User: The target is a HicA family toxin from a type II toxin-antitoxin system of an unclassified Mesorhizobium. How does this minibinder sit on it?

Target: MGAISRKFHRDLIGEAKEIVEAAGGSCHLERGRGPHGKLVIRLEGKTRTTAVSCSPRCSDNSIYMKLADVRRILREMGR

Starting design: EIRILIGPVEPGAKLIGNKERIIDGVPLFEEDPFELSNGILIRTIYFSFKNKKGEEIKYKLNALSKKKDEEKGKKIKEEAISEIIKIYKKSLNQ

Co-folded model of the target and the binder:
Amino acid sequence: MGAISRKFHRDLIGEAKEIVEAAGGSCHLERGRGPHGKLVIRLEGKTRTTAVSCSPRCSDNSIYMKLADVRRILREMGR
Amino acid sequence: EIRILIGPVEPGAKLIGNKERIIDGVPLFEEDPFELSNGILIRTIYFSFKNKKGEEIKYKLNALSKKKDEEKGKKIKEEAISEIIKIYKKSLNQ
């Protein structure tokens, strides 16, 4: 179990949750067996997902780029 | 520190922002800035180019800065946009 992978999950998931909860929704990570999972975003009865890399090599830049995707998805859902 | 990040947006994504700007015929879709819990401010602009196959590729540009550097971050974002438009124009002339 790698510290880098746990830090990535905390940083990305925590920030994504704050963004989604501020818009009135909820967000969680669904993780499979491979190097990828998905963020599940729920808002006003709608559900959207977006792929995330759970690789221990994921950079801060990748986290920031994915957080922009979370904001875009919320706007697509009407927020 | 100020960073400019550019990357693709998922196929099928809608390009949505608070404000549309058009520069040399290229529409840009700006988002209001957002402050993260660690004090970093994210400014995002969406745009698209067609590749040589005629396929539309959707991109996002993130300008990252601390709140104290917000005005400098805005300036650097605008400079990055200008460079992207120059690259777009060159690709049309091939």
């Amino acid at each position: 179990m790698g510290a880098i992978s746990r830090k990535f999950h905390r940083d990305l998931i925590g920030e994504a949750k704050e963004i989604v909860e501020a818009a009135g929704g909820s967000c969680h990570l669904e993780r499979g067996r491979g190097p990828h999972g998905k963020l599940v975003i729920r808002l006003e009865g709608k559900t959207r997902t977006t792929a995330v890399s759970c690789s221990p090599r994921c950079s801060d830049n990748s986290i920031y780029m994915k957080l922009a995707d979370v904001r875009r998805i919320l706007r697509e859902m009407g927020r | 520190e100020i960073r400019i990040l550019i990357g693709p947006v998922e196929p099928g994504a809608k390009l949505i922002g608070n404000k549309e700007r058009i520069i040399d015929g290229v529409p840009l879709f700006e988002e209001d800035p957002f402050e993260l819990s660690n004090g970093i401010l994210i400014r995002t602009i969406y745009f698209s180019f067609k590749n040589k196959k005629g396929e539309e590729i959707k991109y996002k540009l993130n300008a990252l800065s601390k709140k104290k550097d917000e005005e400098k971050g805005k300036k650097i974002k605008e400079e990055a946009i200008s460079e992207i438009i120059k690259i777009y124009k060159k690709s049309l002339n091939q």

Advisor: Its strands and loops lie mainly against the target's helices. The binder's Leu5, Phe34, Leu36 and Leu64 meet a patch that includes the target's Ile19, Tyr64, Met65 and Leu67, while the binder's Glu31 pairs with the target's Arg71 and Arg75. All structures and outcomes here are computed by a model, and none is measured.

User: What does the swap I6V do?

Advisor: It brings a large predicted loss. Ile6, in the first strand, only grazes the target's Met65, yet with valine the model cannot place the binder reliably. That faint contact doesn't explain the result.

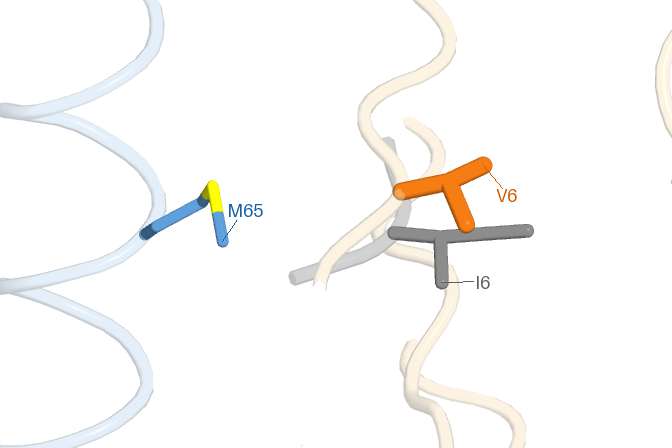
I6V beside the target's Met65, with the old side chain gray, the new one orange and target residues blue. Each close-up shows one of several predicted models, with close polar atoms joined by dashes; the text goes by what most predictions agree on, which may be fewer bonds.

User: And R3Y, in the same strand?

Advisor: Predicted binding is essentially unchanged. Arg3 hydrogen-bonds to the target's Asn61, whereas tyrosine finds no lasting partner, so that bond looks dispensable. The starting sequence remains the working design.

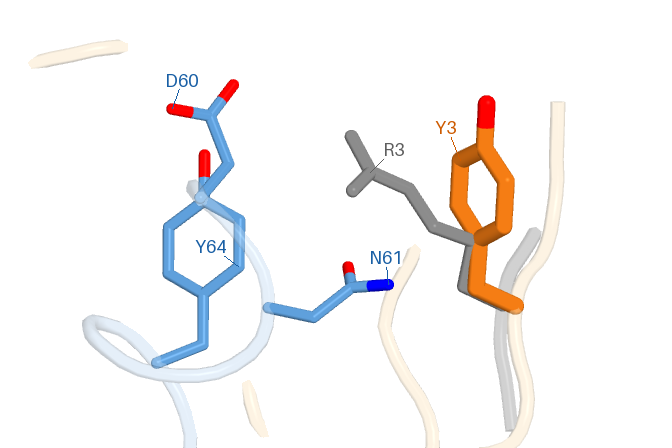
R3Y with the target's Asp60, Asn61 and Tyr64.

User: What about I16V?

Advisor: It ranks far worse. Ile16, in a loop, rests against the target's Arg75 and Glu76, and the valine variant has no dependable placement. Isoleucine's extra carbon may be needed to reach their aliphatic stems.

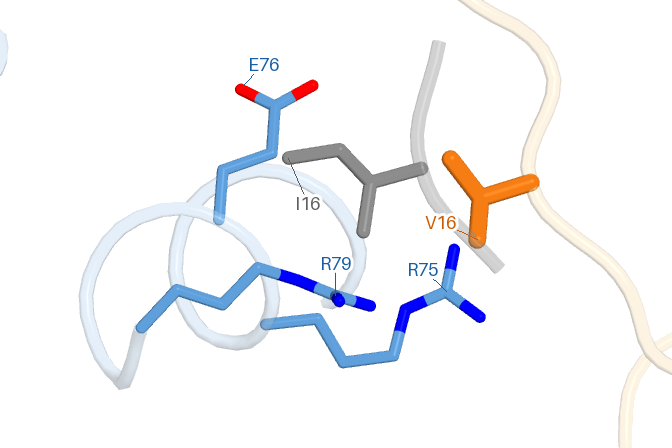
I16V with the target's Arg75, Glu76 and Arg79.

User: How does A13Y fare?

Advisor: Predicted binding is sharply reduced. Ala13 sits in that loop against the target's Arg72, and with tyrosine the docking becomes uncertain. There may be no room for a ring.

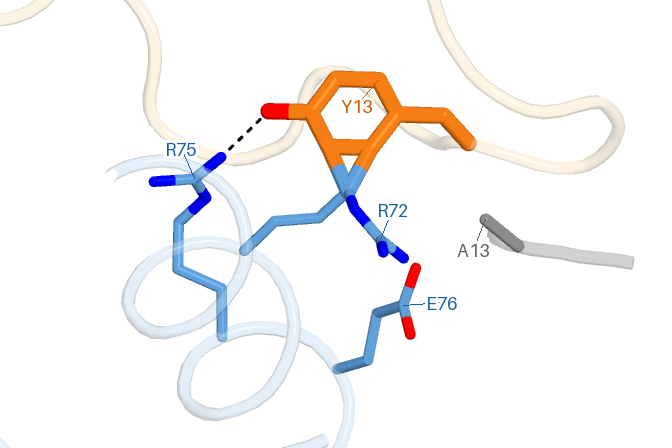
A13Y with the target's Arg72, Arg75 and Glu76.

User: What happens with K60L?

Advisor: The ranking holds about level. Lys60, in the sixth strand, touches the target's Met65 and Ala68 and forms a salt bridge with Asp69. Leucine keeps the nonpolar contacts without the bridge, suggesting the charge adds little. The working design stays as it is.

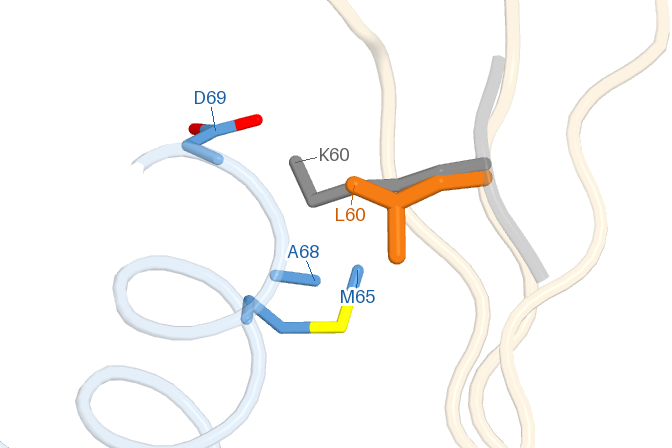
K60L with the target's Met65, Ala68 and Asp69.

User: And N62F, along that strand?

Advisor: That is a predicted loss. Asn62 hydrogen-bonds to the backbone of the target's Tyr64 and touches Met65. Phenylalanine trades the bond for contact with Ala68, while the binder's Tyr46 loses its bond to Ala68 and Lys60 leaves Met65. The ring probably crowds its neighbors.

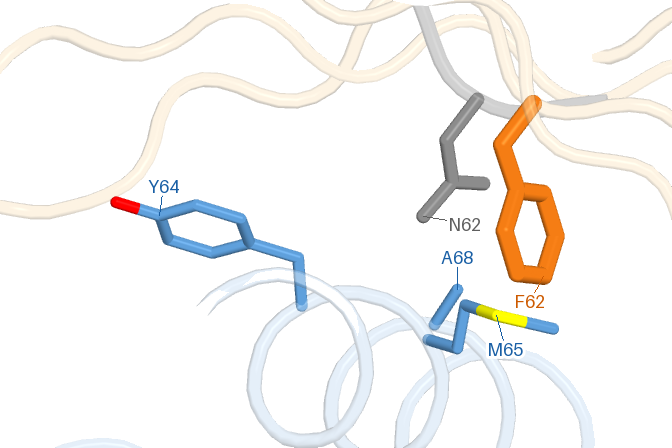
N62F with the target's Tyr64, Met65 and Ala68.

User: What about N62V?

Advisor: Predicted binding is improved, and this becomes the working design. Valine also gives up the Tyr64 bond but stays against the target's Met65, while the binder's Val9 slips off Arg72. A compact nonpolar residue plausibly suits this spot, and its branching favors a strand.

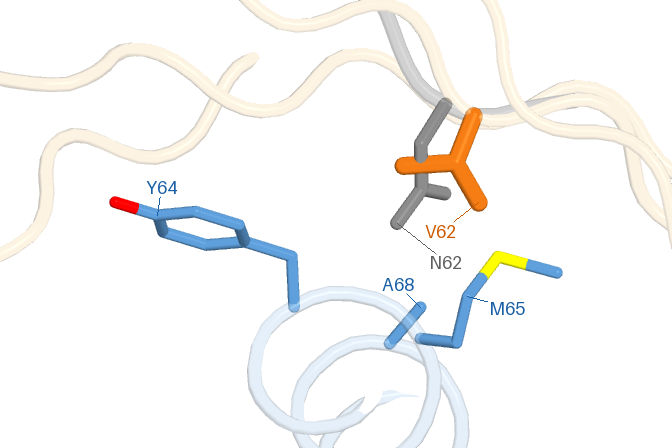
N62V with the target's Tyr64, Met65 and Ala68.

User: What does P8K do to that design?

Advisor: It ranks about the same and is not kept. Neither proline nor lysine at this first-strand position makes lasting contact with the target.

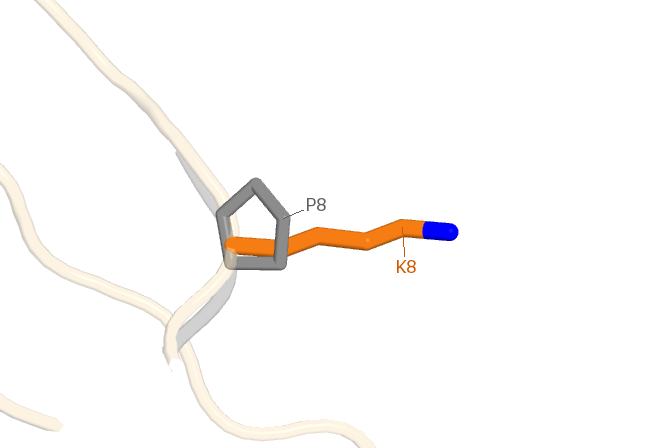
P8K, with no target residue near enough to draw.

User: And F34R?

Advisor: The predicted loss is large. Phe34, in the fourth strand, lies against the target's Ile19 and Arg71, and with arginine no trustworthy complex emerges. Replacing a nonpolar ring with a positive charge beside Arg71 likely costs packing and adds repulsion.

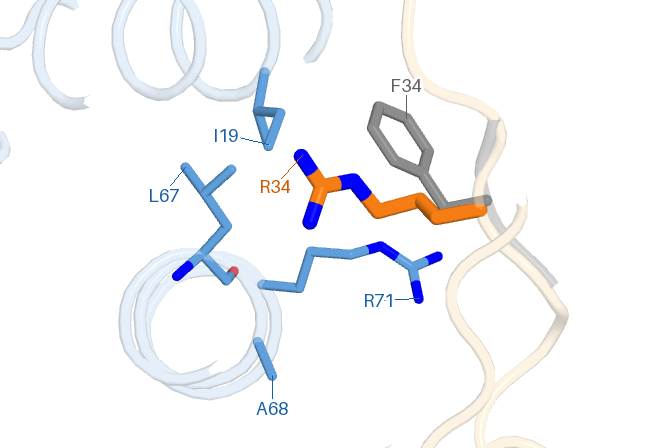
F34R laid onto the earlier design's pose, with the target's Ile19, Leu67, Ala68 and Arg71.

User: How about L5I?

Advisor: It ranks much worse. Leu5, in the first strand, fits against the target's Asn61 and Met65, while isoleucine leaves the binder's position unresolved. The two are the same size, so the branch point probably matters.

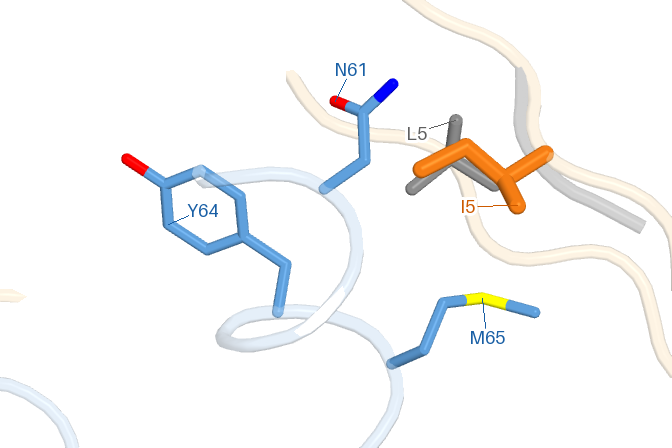
L5I laid onto the earlier design's pose, with the target's Asn61, Tyr64 and Met65.

User: What comes of E31Q?

Advisor: Predicted binding is heavily reduced. Glu31, in the third strand, forms salt bridges with the target's Arg71 and Arg75, and the glutamine variant cannot be docked with confidence. Glutamine has a similar shape but is neutral, which points to the charge.

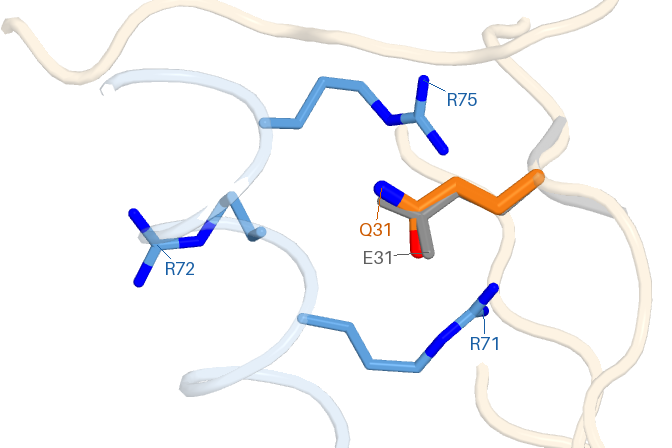
E31Q laid onto the earlier design's pose, with the target's Arg71, Arg72 and Arg75.

User: And N18D?

Advisor: There is no clear predicted gain or loss. In the second strand, Asn18's hydrogen bond to the target's Arg75 becomes a salt bridge, and the binder's Val9 regains Arg72. With Glu31 already pairing with Arg75, another acid may add little. Asn18 stays.

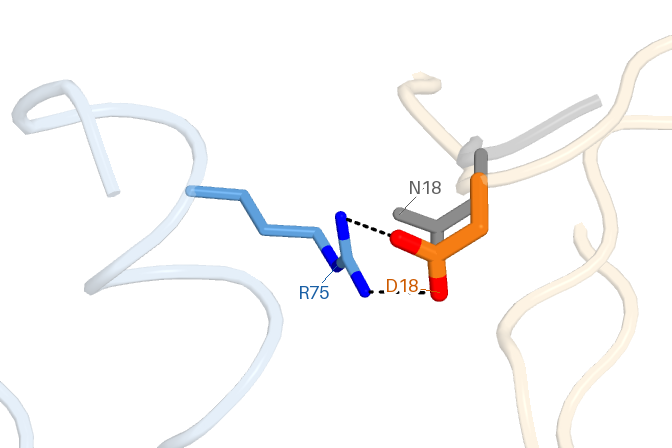
N18D with the target's Arg75.

User: What about D32N?

Advisor: The ranking hardly moves, so Asp32 stays. This loop residue hydrogen-bonds to the target's Arg71 through its backbone, which asparagine does equally well.

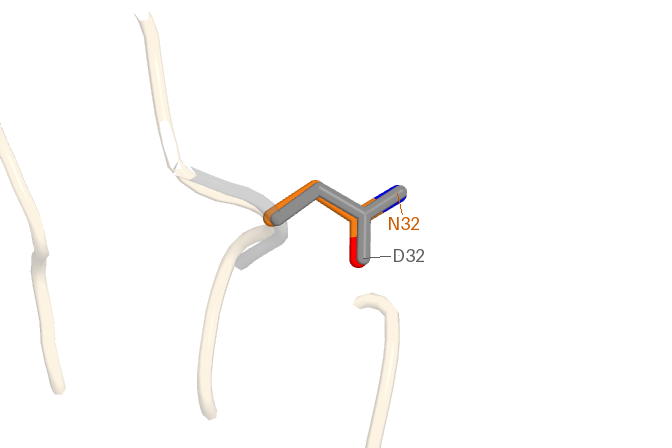
D32N, with no target residue near enough to draw.

User: How does E10W turn out?

Advisor: Predicted binding is about unchanged. Glu10, in a loop, has a salt bridge with the target's Arg72, and tryptophan makes no stable contact instead. The bridge seems optional, and the swap is set aside.

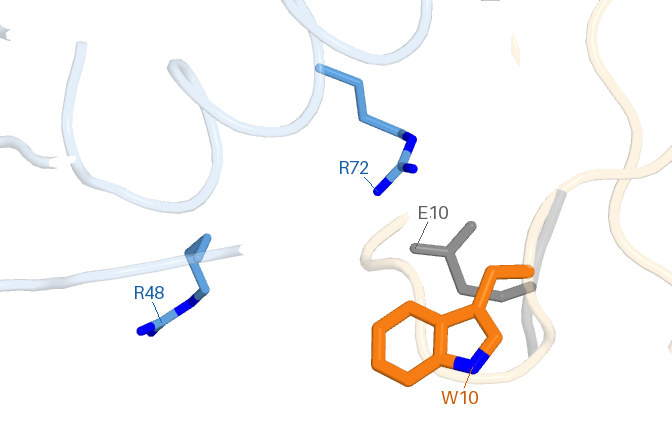
E10W with the target's Arg48 and Arg72.

User: And Y46F?

Advisor: This step gives a predicted gain and joins N62V in the working design. Tyr46, in the fifth strand, hydrogen-bonds to the backbone of the target's Ala68 and leans on Arg72. Phenylalanine keeps only the Arg72 contact. The binder's Lys14 gains a backbone bond to Arg72, Asn18 settles against Arg75, and Glu31 against Arg71. Meanwhile Glu10 and Ala13 let go of Arg72, and Lys60 of Ala68. Removing the hydroxyl may let the binder seat better along the arginines.

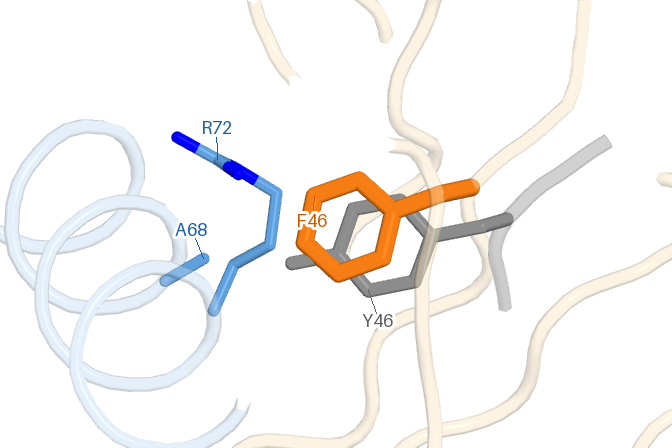
Y46F with the target's Ala68 and Arg72.

User: What does R3K do?

Advisor: It ranks roughly level and is not adopted. Lysine merely brushes the target's Asn61, where arginine makes a hydrogen bond, again suggesting that bond matters little.

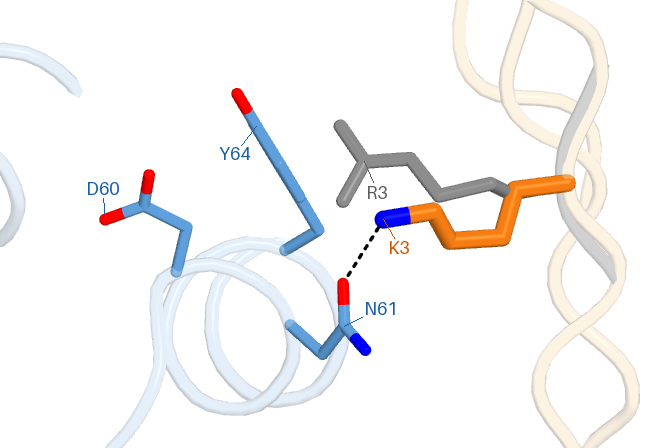
R3K with the target's Asp60, Asn61 and Tyr64.

User: And V62A?

Advisor: Predicted binding is much the same, so Val62 stays. Alanine scarcely reaches the target's Met65, while the binder's Phe34 picks up Leu67 and Glu31 loses some packing against Arg75. Being small and nonpolar may count for more here than touching Met65.

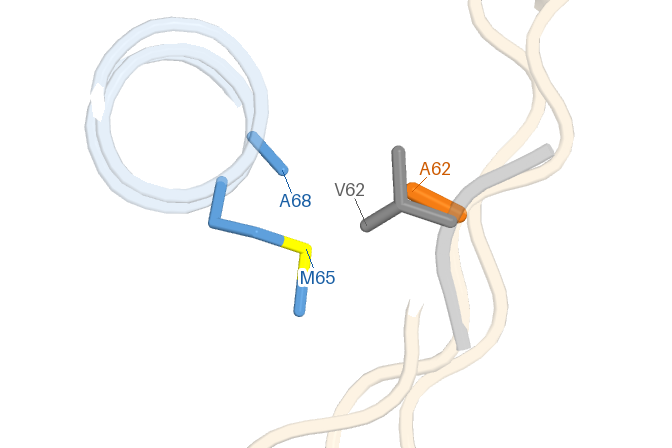
V62A with the target's Met65 and Ala68.

User: Which design is best overall?

Advisor: The one carrying N62V and Y46F. It ranks far better than the start, and its interface is predicted with confidence.

Final design: EIRILIGPVEPGAKLIGNKERIIDGVPLFEEDPFELSNGILIRTIFFSFKNKKGEEIKYKLVALSKKKDEEKGKKIKEEAISEIIKIYKKSLNQ

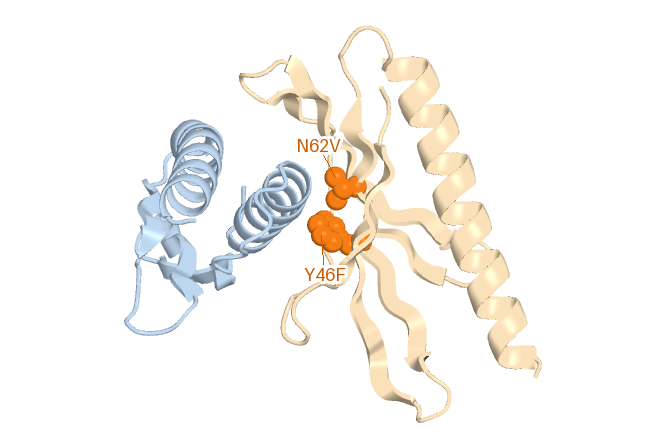
The whole final complex, with the target pale blue, the binder pale orange and the side chains that differ from the start as orange spheres.

User: So what does this target want from a binder?

Advisor: The predictions favor closely fitted nonpolar side chains plus a well-placed acid. On the binder, that means Leu5 against the target's Asn61 and Met65, Phe34 against Ile19 and Arg71, Ile16 against Arg75, and Glu31 pairing with Arg71 and Arg75. Ile6 also matters, for unclear reasons. The binder's Leu36, Ile40 and Leu64 cover the target's Tyr64, though no swap tests them.

Binder position 46 does better with phenylalanine than tyrosine, and position 62 suits valine or alanine, so a hydrogen bond to the target's backbone is not always worth keeping. Positions 3, 8, 10, 18, 32 and 60 tolerate the swaps tried. The predictions argue against rings at 13 or 62, arginine at 34, neutralizing 31, and even subtle trimming or reshaping at 5, 6 and 16.